# Side-chain changes in a nanobody against a Pseudomonas DUF6124 family protein

Target sequence: ADIKATPRTPSTLFTVDPEATTETLVVYLVETLASVDVMVHHLVDHLDGGSRHALLGISNSIMLAEITANRMLDQIDPPT

Starting nanobody (VHH) sequence: QVQLQESGGGLVQAGGSLRLSCAVSGIRFSRSNMYWYRQAPGKQRELVAIIYLSGRIDYADSAKGRFTISRDNTKNTVYLQMDNLKPEDTAVYYCNASYYGTNYWGQGTQVTVSS

The predicted pose of the binder on its target:
């Protein structure tokens, strides 16, 4: 079902599903970090100098967070 | 070692279809985010589509409605179905896997759309 939004509101328009498992939450975290890193690298490709260096620093932090989240996933669902 | 091998490119007439494949080895494929990029001569490489480890999908505006990304975790393969192809879709198409903070790239497959 769909709770319609836009415009409106809604202080509670976006919440974390209370039934979500830890694995599901960490999967979402991993894919969100990867998505943001794609956007950062797109910007890096169009910049130079200090702005480029700053964005690369941000990408490094995102990479470390993603690695940590992947480690959590491997602890929850170990590779066979 | 990680390997990504694209296939399925070729020459096709405008309005036609192609299905690209990318076979992946050396990482836990089901835990990777998979991307298709393309690069036309003289242009910067651009994102075409993303399929995340959860199965969630994002498309670039240029691909919406014509391209479909999918994955088969049992075959460690990601696909790009390209329909209603146009000359401006001519490019080398690259597969990319993101896993544990590292991006792995294939060598690319050429797609040429003639009018």
């Amino acid at each position: 079902a769909d709770i319609k939004a836009t415009p409106r509101t809604p202080s509670t328009l976006f919440t974390v599903d209370p039934e979500a498992t830890t694995e599901t939450l960490v999967v979402y975290l991993v894919e969100t970090l990867a998505s943001v890193d794609v956007m950062v690298h797109h910007l890096v490709d169009h910049l130079d100098g200090g702005s480029r260096h700053a964005l690369l620093g941000i990408s490094n932090s995102i990479m470390l967070a993603e690695i940590t989240a992947n480690r959590m996933l491997d602890q929850i669902d170990p590779p066979t | 070692q990680v390997q990504l091998q694209e296939s399925g490119g070729g020459l096709v007439q405008a309005g036609g279809s192609l299905r690209l494949s990318c076979a992946v080895s050396g990482i836990r494929f089901s835990r990777s985010n998979m991307y298709w990029y393309r690069q036309a001569p003289g242009k910067q490489r651009e994102l075409v589509a993303i399929i995340y480890l959860s199965g969630r999908i994002d498309y670039a505006d240029s691909a919406k409605g014509r391209f479909t990304i999918s994955r088969d975790n049992t075959k460690n393969t990601v696909y790009l179905q390209m329909d209603n192809l146009k000359p401006e879709d001519t490019a080398v198409y690259y597969c990319n896997a993101s896993y544990y903070g590292t991006n792995y790239w294939g060598q690319g497959t050429q797609v040429t759309v003639s009018s």

The target was a DUF6124 family protein from Pseudomonas, possibly a single domain of it. The site covered two helical stretches, Glu23 to Val38 and Met63 to Asp74, and the loop from Asp77 to Pro79. Residues are numbered sequentially along each chain, not by antibody convention. All structures and outcomes were computed from predicted interfaces, and none was measured.

Initially, the binder's CDR1 arginines, Arg28 and Arg31, paired with target carboxylates. CDR2 gathered around target Glu31, and Tyr100 of CDR3 lay against the second helical stretch.

## The CDR loops along the two helical stretches

The Y52I/S98K variant showed a large drop in predicted affinity. Binder Tyr52 had packed against target Glu31, while Ser98 had only grazed target Ala34 and Glu66. The variant could not be placed reliably, so neither change could be singled out.

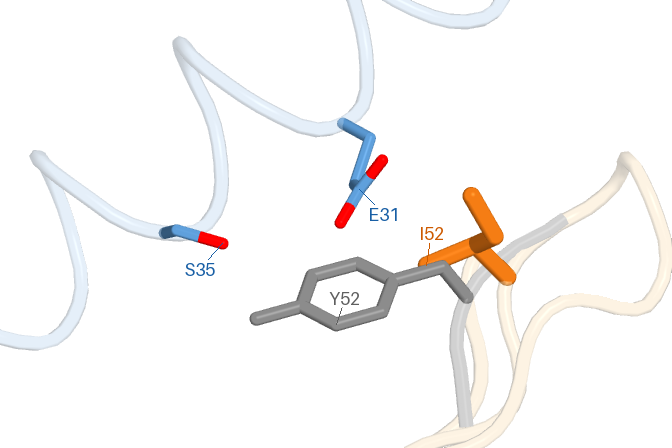
Y52I near target Glu31 and Ser35, with the old side chain in gray, the new one in orange and target residues in blue. Here and below, any dashes link polar atoms that lie close in one sampled model; a bond that most other predictions lack is treated as absent in the text.

The N33D/Y100Q variant was predicted to engage the target far less strongly than the running best, still the starting design. Binder Tyr100 had packed on target Ile67, Asn70 and Asp74, hydrogen bonding to Asp74 and the Asn70 backbone. No dependable pose emerged. Glutamine lacks the broad ring, and Asp33 may have put a negative charge near target Glu31.

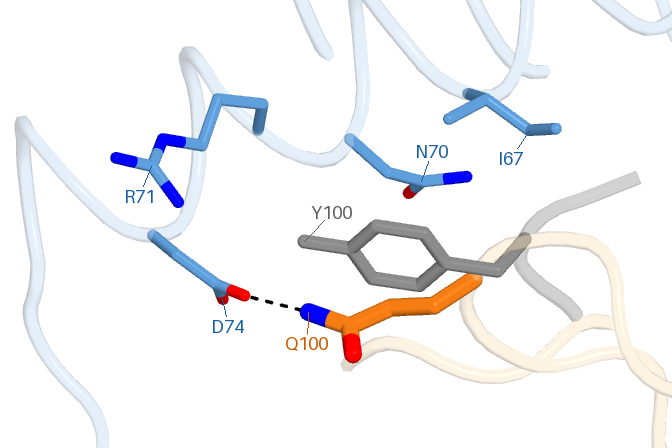
Y100Q beside target Ile67, Asn70, Arg71 and Asp74.

Y35L with Y100V lowered predicted affinity sharply and left the binding geometry uncertain. Binder Tyr35 had rested on target Val38. Both replacements were hydrophobic, but valine has neither the reach nor the hydroxyl of Tyr100.

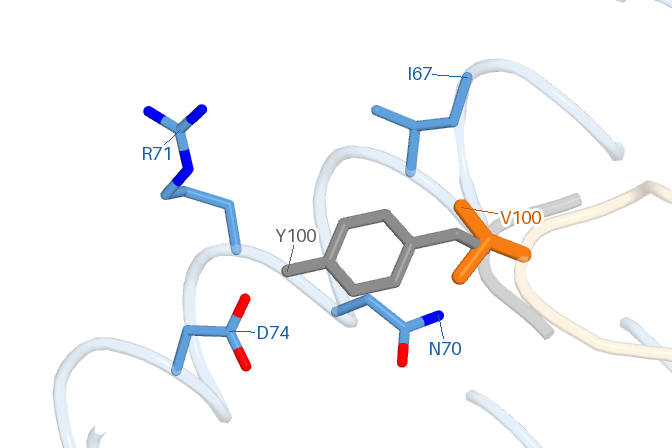
Y100V with target Ile67, Asn70, Arg71 and Asp74.

Swapped into the running best, S54R and Y100S severely impaired modelled binding, again without a trustworthy pose. Binder Ser54 had hydrogen bonded to target Glu31. Serine at position 100 retained a hydroxyl, but probably held it too close to the backbone to replace tyrosine's.

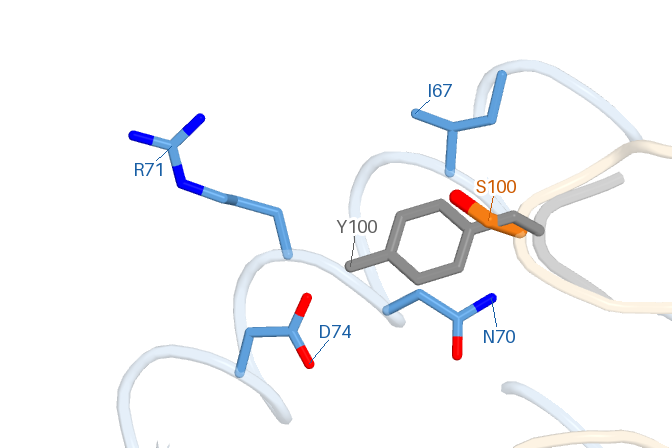
Y100S near target Ile67, Asn70, Arg71 and Asp74.

For the N33I/S98I variant, the interface was predicted to bind better, and it became the running best. Binder Ile33 brushed target Val30, Glu31 and Ala34, as asparagine had, and Ile98 brushed only Glu66. Binder Leu53 gained a backbone hydrogen bond to target Glu31 but stopped packing on Val30. These small shifts did not clearly explain the gain.

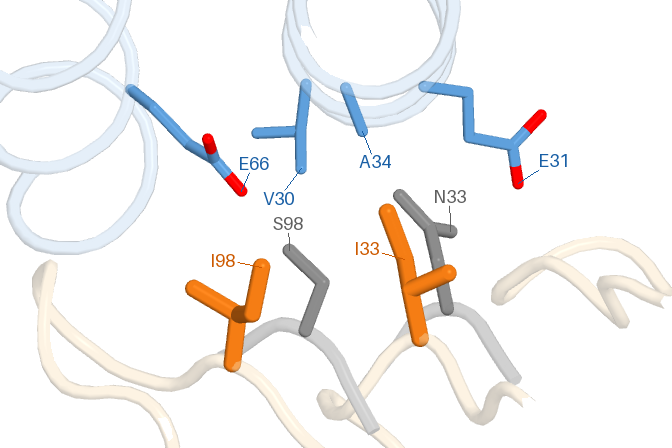
N33I and S98I with target Val30, Glu31, Ala34 and Glu66.

The R28N/Y100R variant's predicted affinity decreased greatly. Binder Arg28 had formed salt bridges with target Asp74 and Asp77, bonded to the Asp77 backbone and packed on Pro79. Short, neutral asparagine cannot form such bridges. Tyr100, which by then also contacted target Arg71, was lost too, and no pose was convincing.

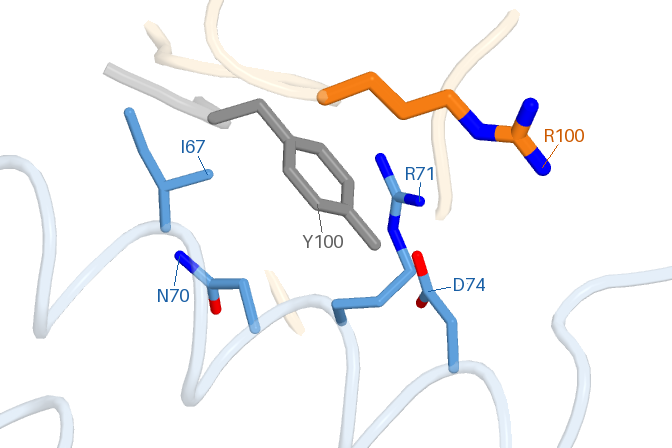
Y100R beside target Ile67, Asn70, Arg71 and Asp74.

The Y52F/Y100R variant also registered a steep fall in predicted affinity and had no reliable placement. Phenylalanine preserved the CDR2 ring that had packed on target Glu31 and Ser35, which made the loss of binder Tyr100 the likelier cause.

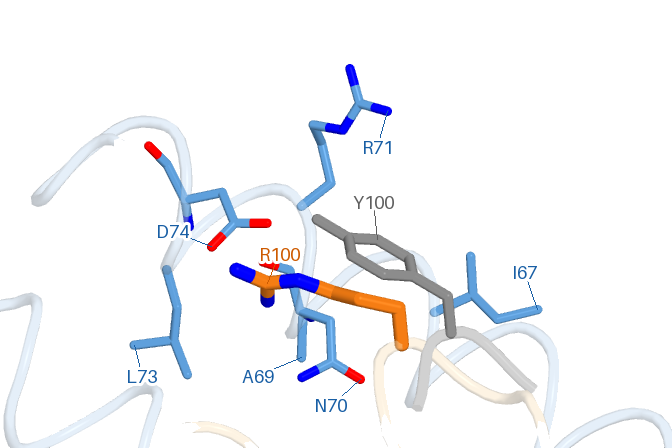
Y100R, with the variant laid onto the earlier design's pose, near target Ile67, Asn70, Arg71 and Asp74.

## The Glu31 patch and the acidic flank

The I33Q/R56H variant was predicted to engage the target less strongly than the running best. Binder Gln33 kept the same glancing contacts. His56 packed on and hydrogen bonded to target Glu31, but Arg56's salt bridge was gone. Binder Leu53 and Ser54 also lost their backbone bonds to Glu31, and Leu53 shifted from target Val27 to Val30. A largely neutral histidine may have secured this carboxylate less well.

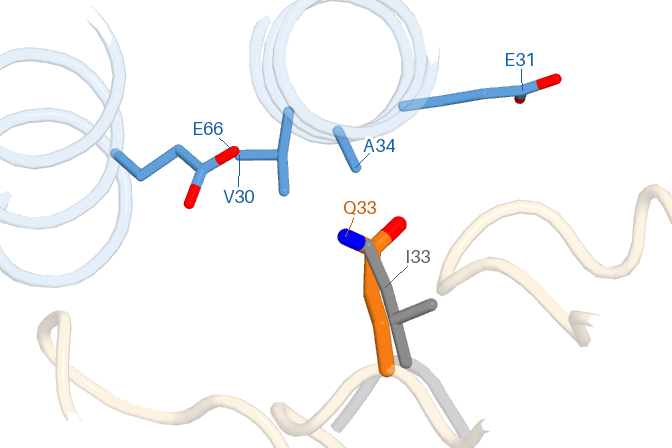
I33Q near target Val30, Glu31, Ala34 and Glu66.

S54W with Y100T lowered predicted affinity greatly, leaving no credible pose. Binder Ser54 had bonded to target Glu31 through both backbone and side chain. Tryptophan may have crowded that spot, while threonine was probably too short to cover Tyr100's surface.

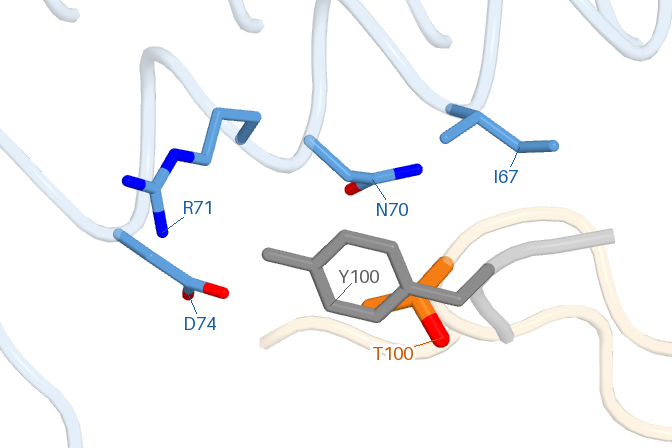
Y100T with target Ile67, Asn70, Arg71 and Asp74.

Introduced into the running best, R31W and Y99M impaired modelled binding. Binder Trp31 packed on target Glu23 and Leu73 but lacked arginine's salt bridges to Glu23 and Asp77. Met99 packed on target Asn70, where Tyr99 had only skimmed Asp74, and binder Arg28 and Tyr100 gained contacts. The additions apparently did not offset the lost charge pairing.

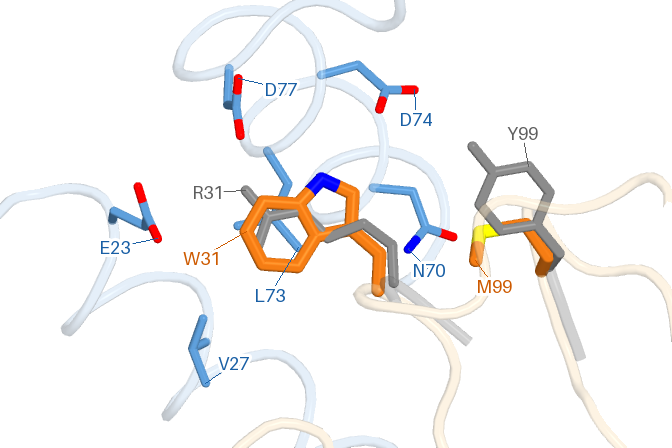
R31W and Y99M among target Glu23, Val27, Asn70, Leu73, Asp74 and Asp77.

## CDR3 and the surface around Glu66

For the R56T/G101K variant, the interface was predicted to bind far worse, and its geometry was unresolved. Threonine could not keep binder Arg56's salt bridge to target Glu31. Lysine put a long, charged chain where Gly101 had lightly touched the target's nonpolar Met63 and Ile67. Either could have contributed.

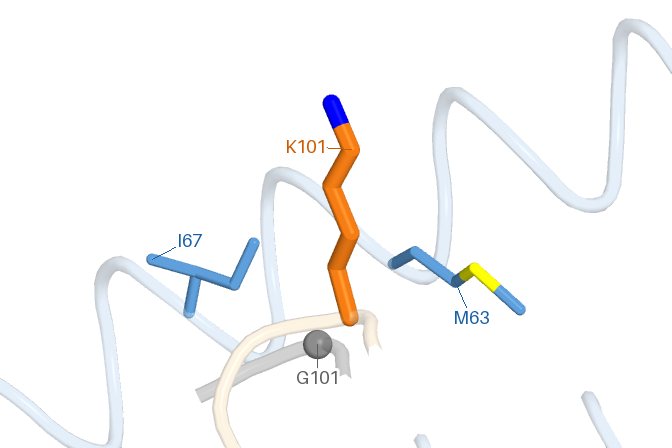
G101K beside target Met63 and Ile67.

The Y35V/G101W variant's predicted affinity decreased sharply. Binder Trp101 packed on target Asp37, Ile62, Met63 and Ile67 and made a backbone hydrogen bond to Glu66. However, Val35 lost tyrosine's light contact with target Ala34 and Val38, and binder Tyr100 stopped packing on target Arg71. The bulky indole may have disturbed its neighbor, so added contact did not guarantee a better fit.

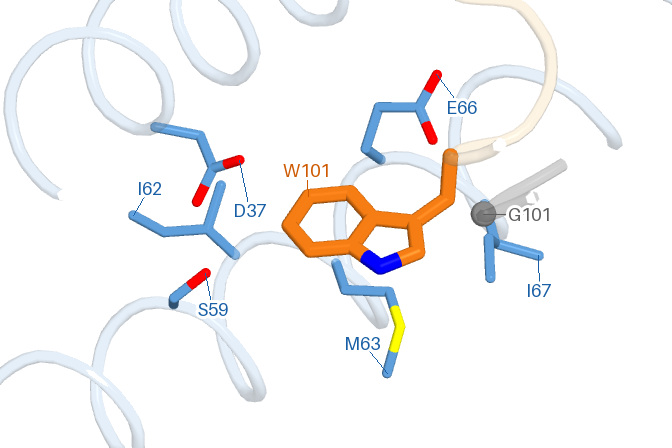
G101W among target Asp37, Ser59, Ile62, Met63, Glu66 and Ile67.

The I98R/T102V variant showed a rise in predicted affinity and became the running best. Binder Ile98 had scarcely reached target Glu66, whereas Arg98 formed salt bridges with both Asp37 and Glu66 and packed on them and on Ala34. Binder Tyr100 gained a backbone bond to target Asn70. Position 102 had no stable contact before or after, so arginine's bridging of the two helical stretches was the probable, though not isolated, cause.

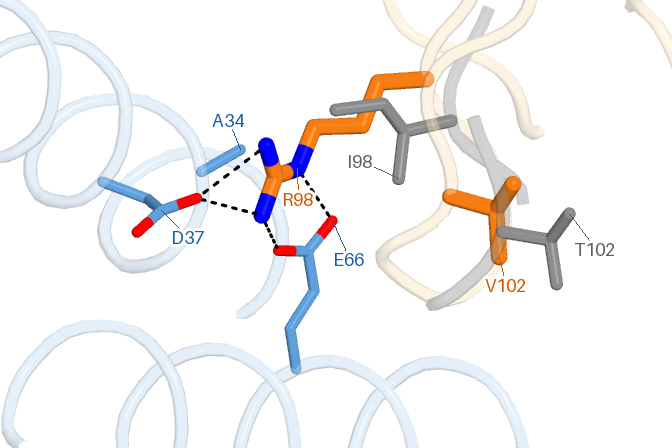
I98R and T102V with target Ala34, Asp37 and Glu66.

The D58E/G101A variant was predicted to engage the target more strongly than the running best, and replaced it. Binder Ala101 packed on target Met63, Glu66 and Ile67, which glycine had only grazed. A methyl group plausibly filled a shallow space without crowding it. Position 58 made no lasting contact in either form, and its contribution was unknown.

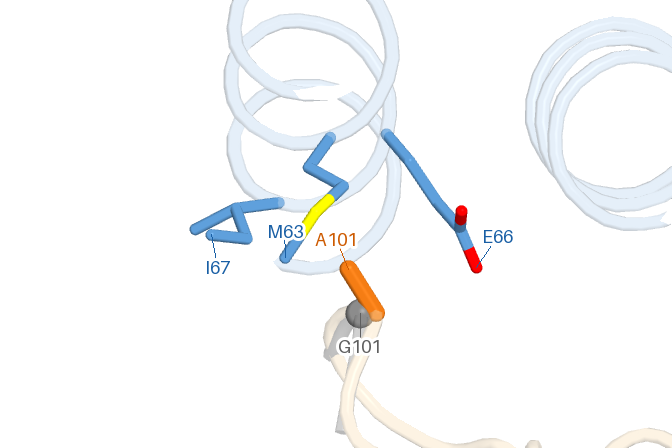
G101A beside target Met63, Glu66 and Ile67.

## Position 100 and its neighbors

Y100R with A101G lowered predicted affinity markedly. Binder Arg100 formed a salt bridge with target Asp74 and packed on Asn70, but lost tyrosine's hydrogen bonds and its packing on Ile67 and Arg71. Gly101 made only faint contact. Binder Arg28 lost its Asp74 bridge and Pro79 packing, suggesting that the two arginines competed for one carboxylate.

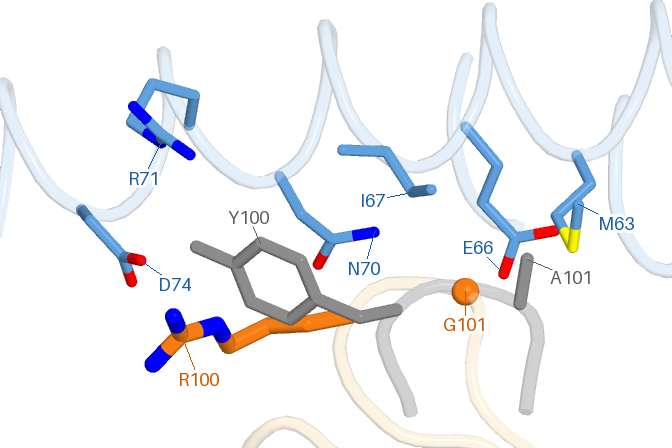
Y100R and A101G with target Met63, Glu66, Ile67, Asn70, Arg71 and Asp74.

Placed in the running best, R28S and Y100Q severely impaired modelled binding. Binder Ser28 merely skimmed target Pro79, and Gln100 packed only on Asn70. Binder Arg31 picked up a bridge to target Asp74 and a bond to the Asp77 backbone but gave up its Glu23 bridge, an apparently inadequate compensation.

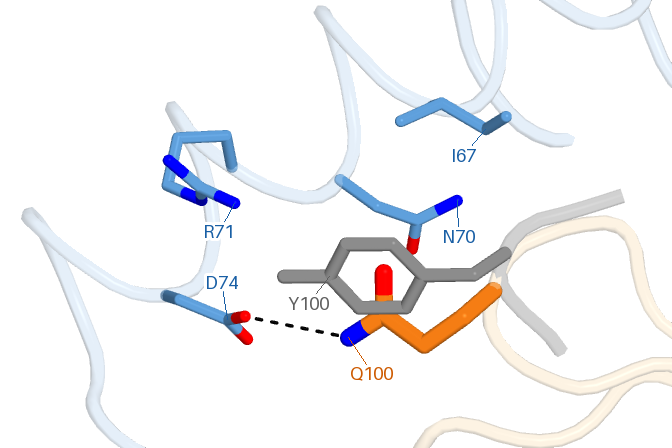
Y100Q near target Ile67, Asn70, Arg71 and Asp74.

For the R98S/Y100R variant, the interface was predicted to bind far worse. Binder Ser98 lost both salt bridges, and Arg100 held only a bridge to target Asp74. Binder Arg28 again lost Asp74 and Pro79, consistent with competition, and Ala101 came off target Met63.

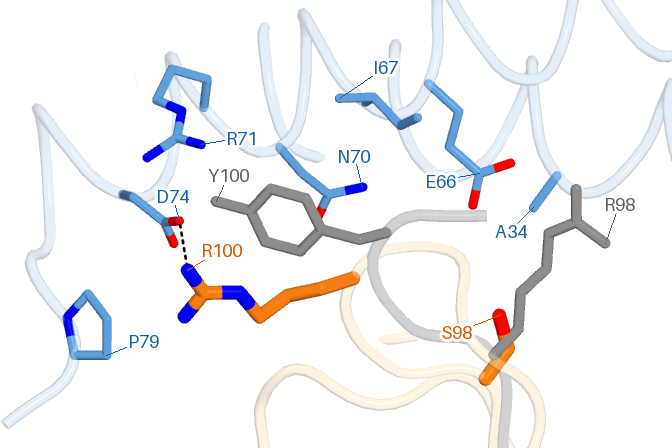
Y100R and R98S with target Ala34, Glu66, Ile67, Asn70, Arg71, Asp74 and Pro79.

## The whole interface

The best design was the D58E/G101A variant, which differed from the start by N33I, D58E, S98R, G101A and T102V. It was predicted to bind far better than the start, with a confidently modelled interface.

Final sequence: QVQLQESGGGLVQAGGSLRLSCAVSGIRFSRSIMYWYRQAPGKQRELVAIIYLSGRIEYADSAKGRFTISRDNTKNTVYLQMDNLKPEDTAVYYCNARYYAVNYWGQGTQVTVSS

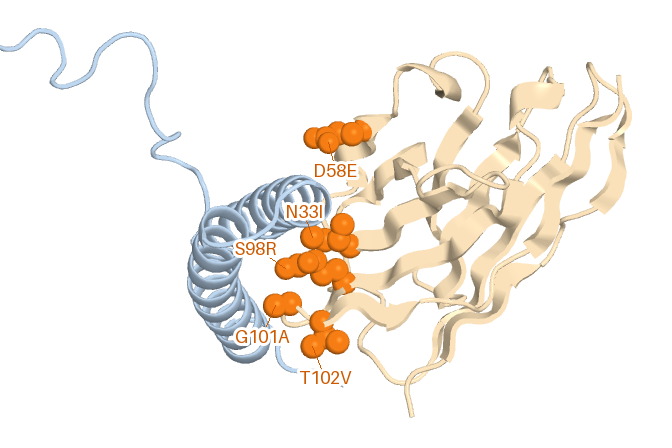
The final complex, with the target in pale blue, the binder in pale orange and side chains that differ from the start as orange spheres.

The predictions favored binder arginines matched to the target's acidic patches: Arg28 with Asp74 and Asp77, Arg31 with Glu23 and Asp77, Arg56 with Glu31, and Arg98 with Asp37 and Glu66. They also favored tyrosine at position 100, combining broad packing with hydrogen bonds along target Ile67 to Asp74. Every variant lacking it fared far worse, although each carried a second change.

Elsewhere, the favored binder had a small nonpolar Ala101 against target Met63 and Ile67, and Tyr35 on target Val38. Tyr52, Leu53 and Ser54 supplied packing and hydrogen bonds around target Glu31. With the same caution about paired changes, the predictions argued against neutralizing the interface arginines, placing large side chains at position 101, or trading Tyr100 for a smaller residue or another arginine.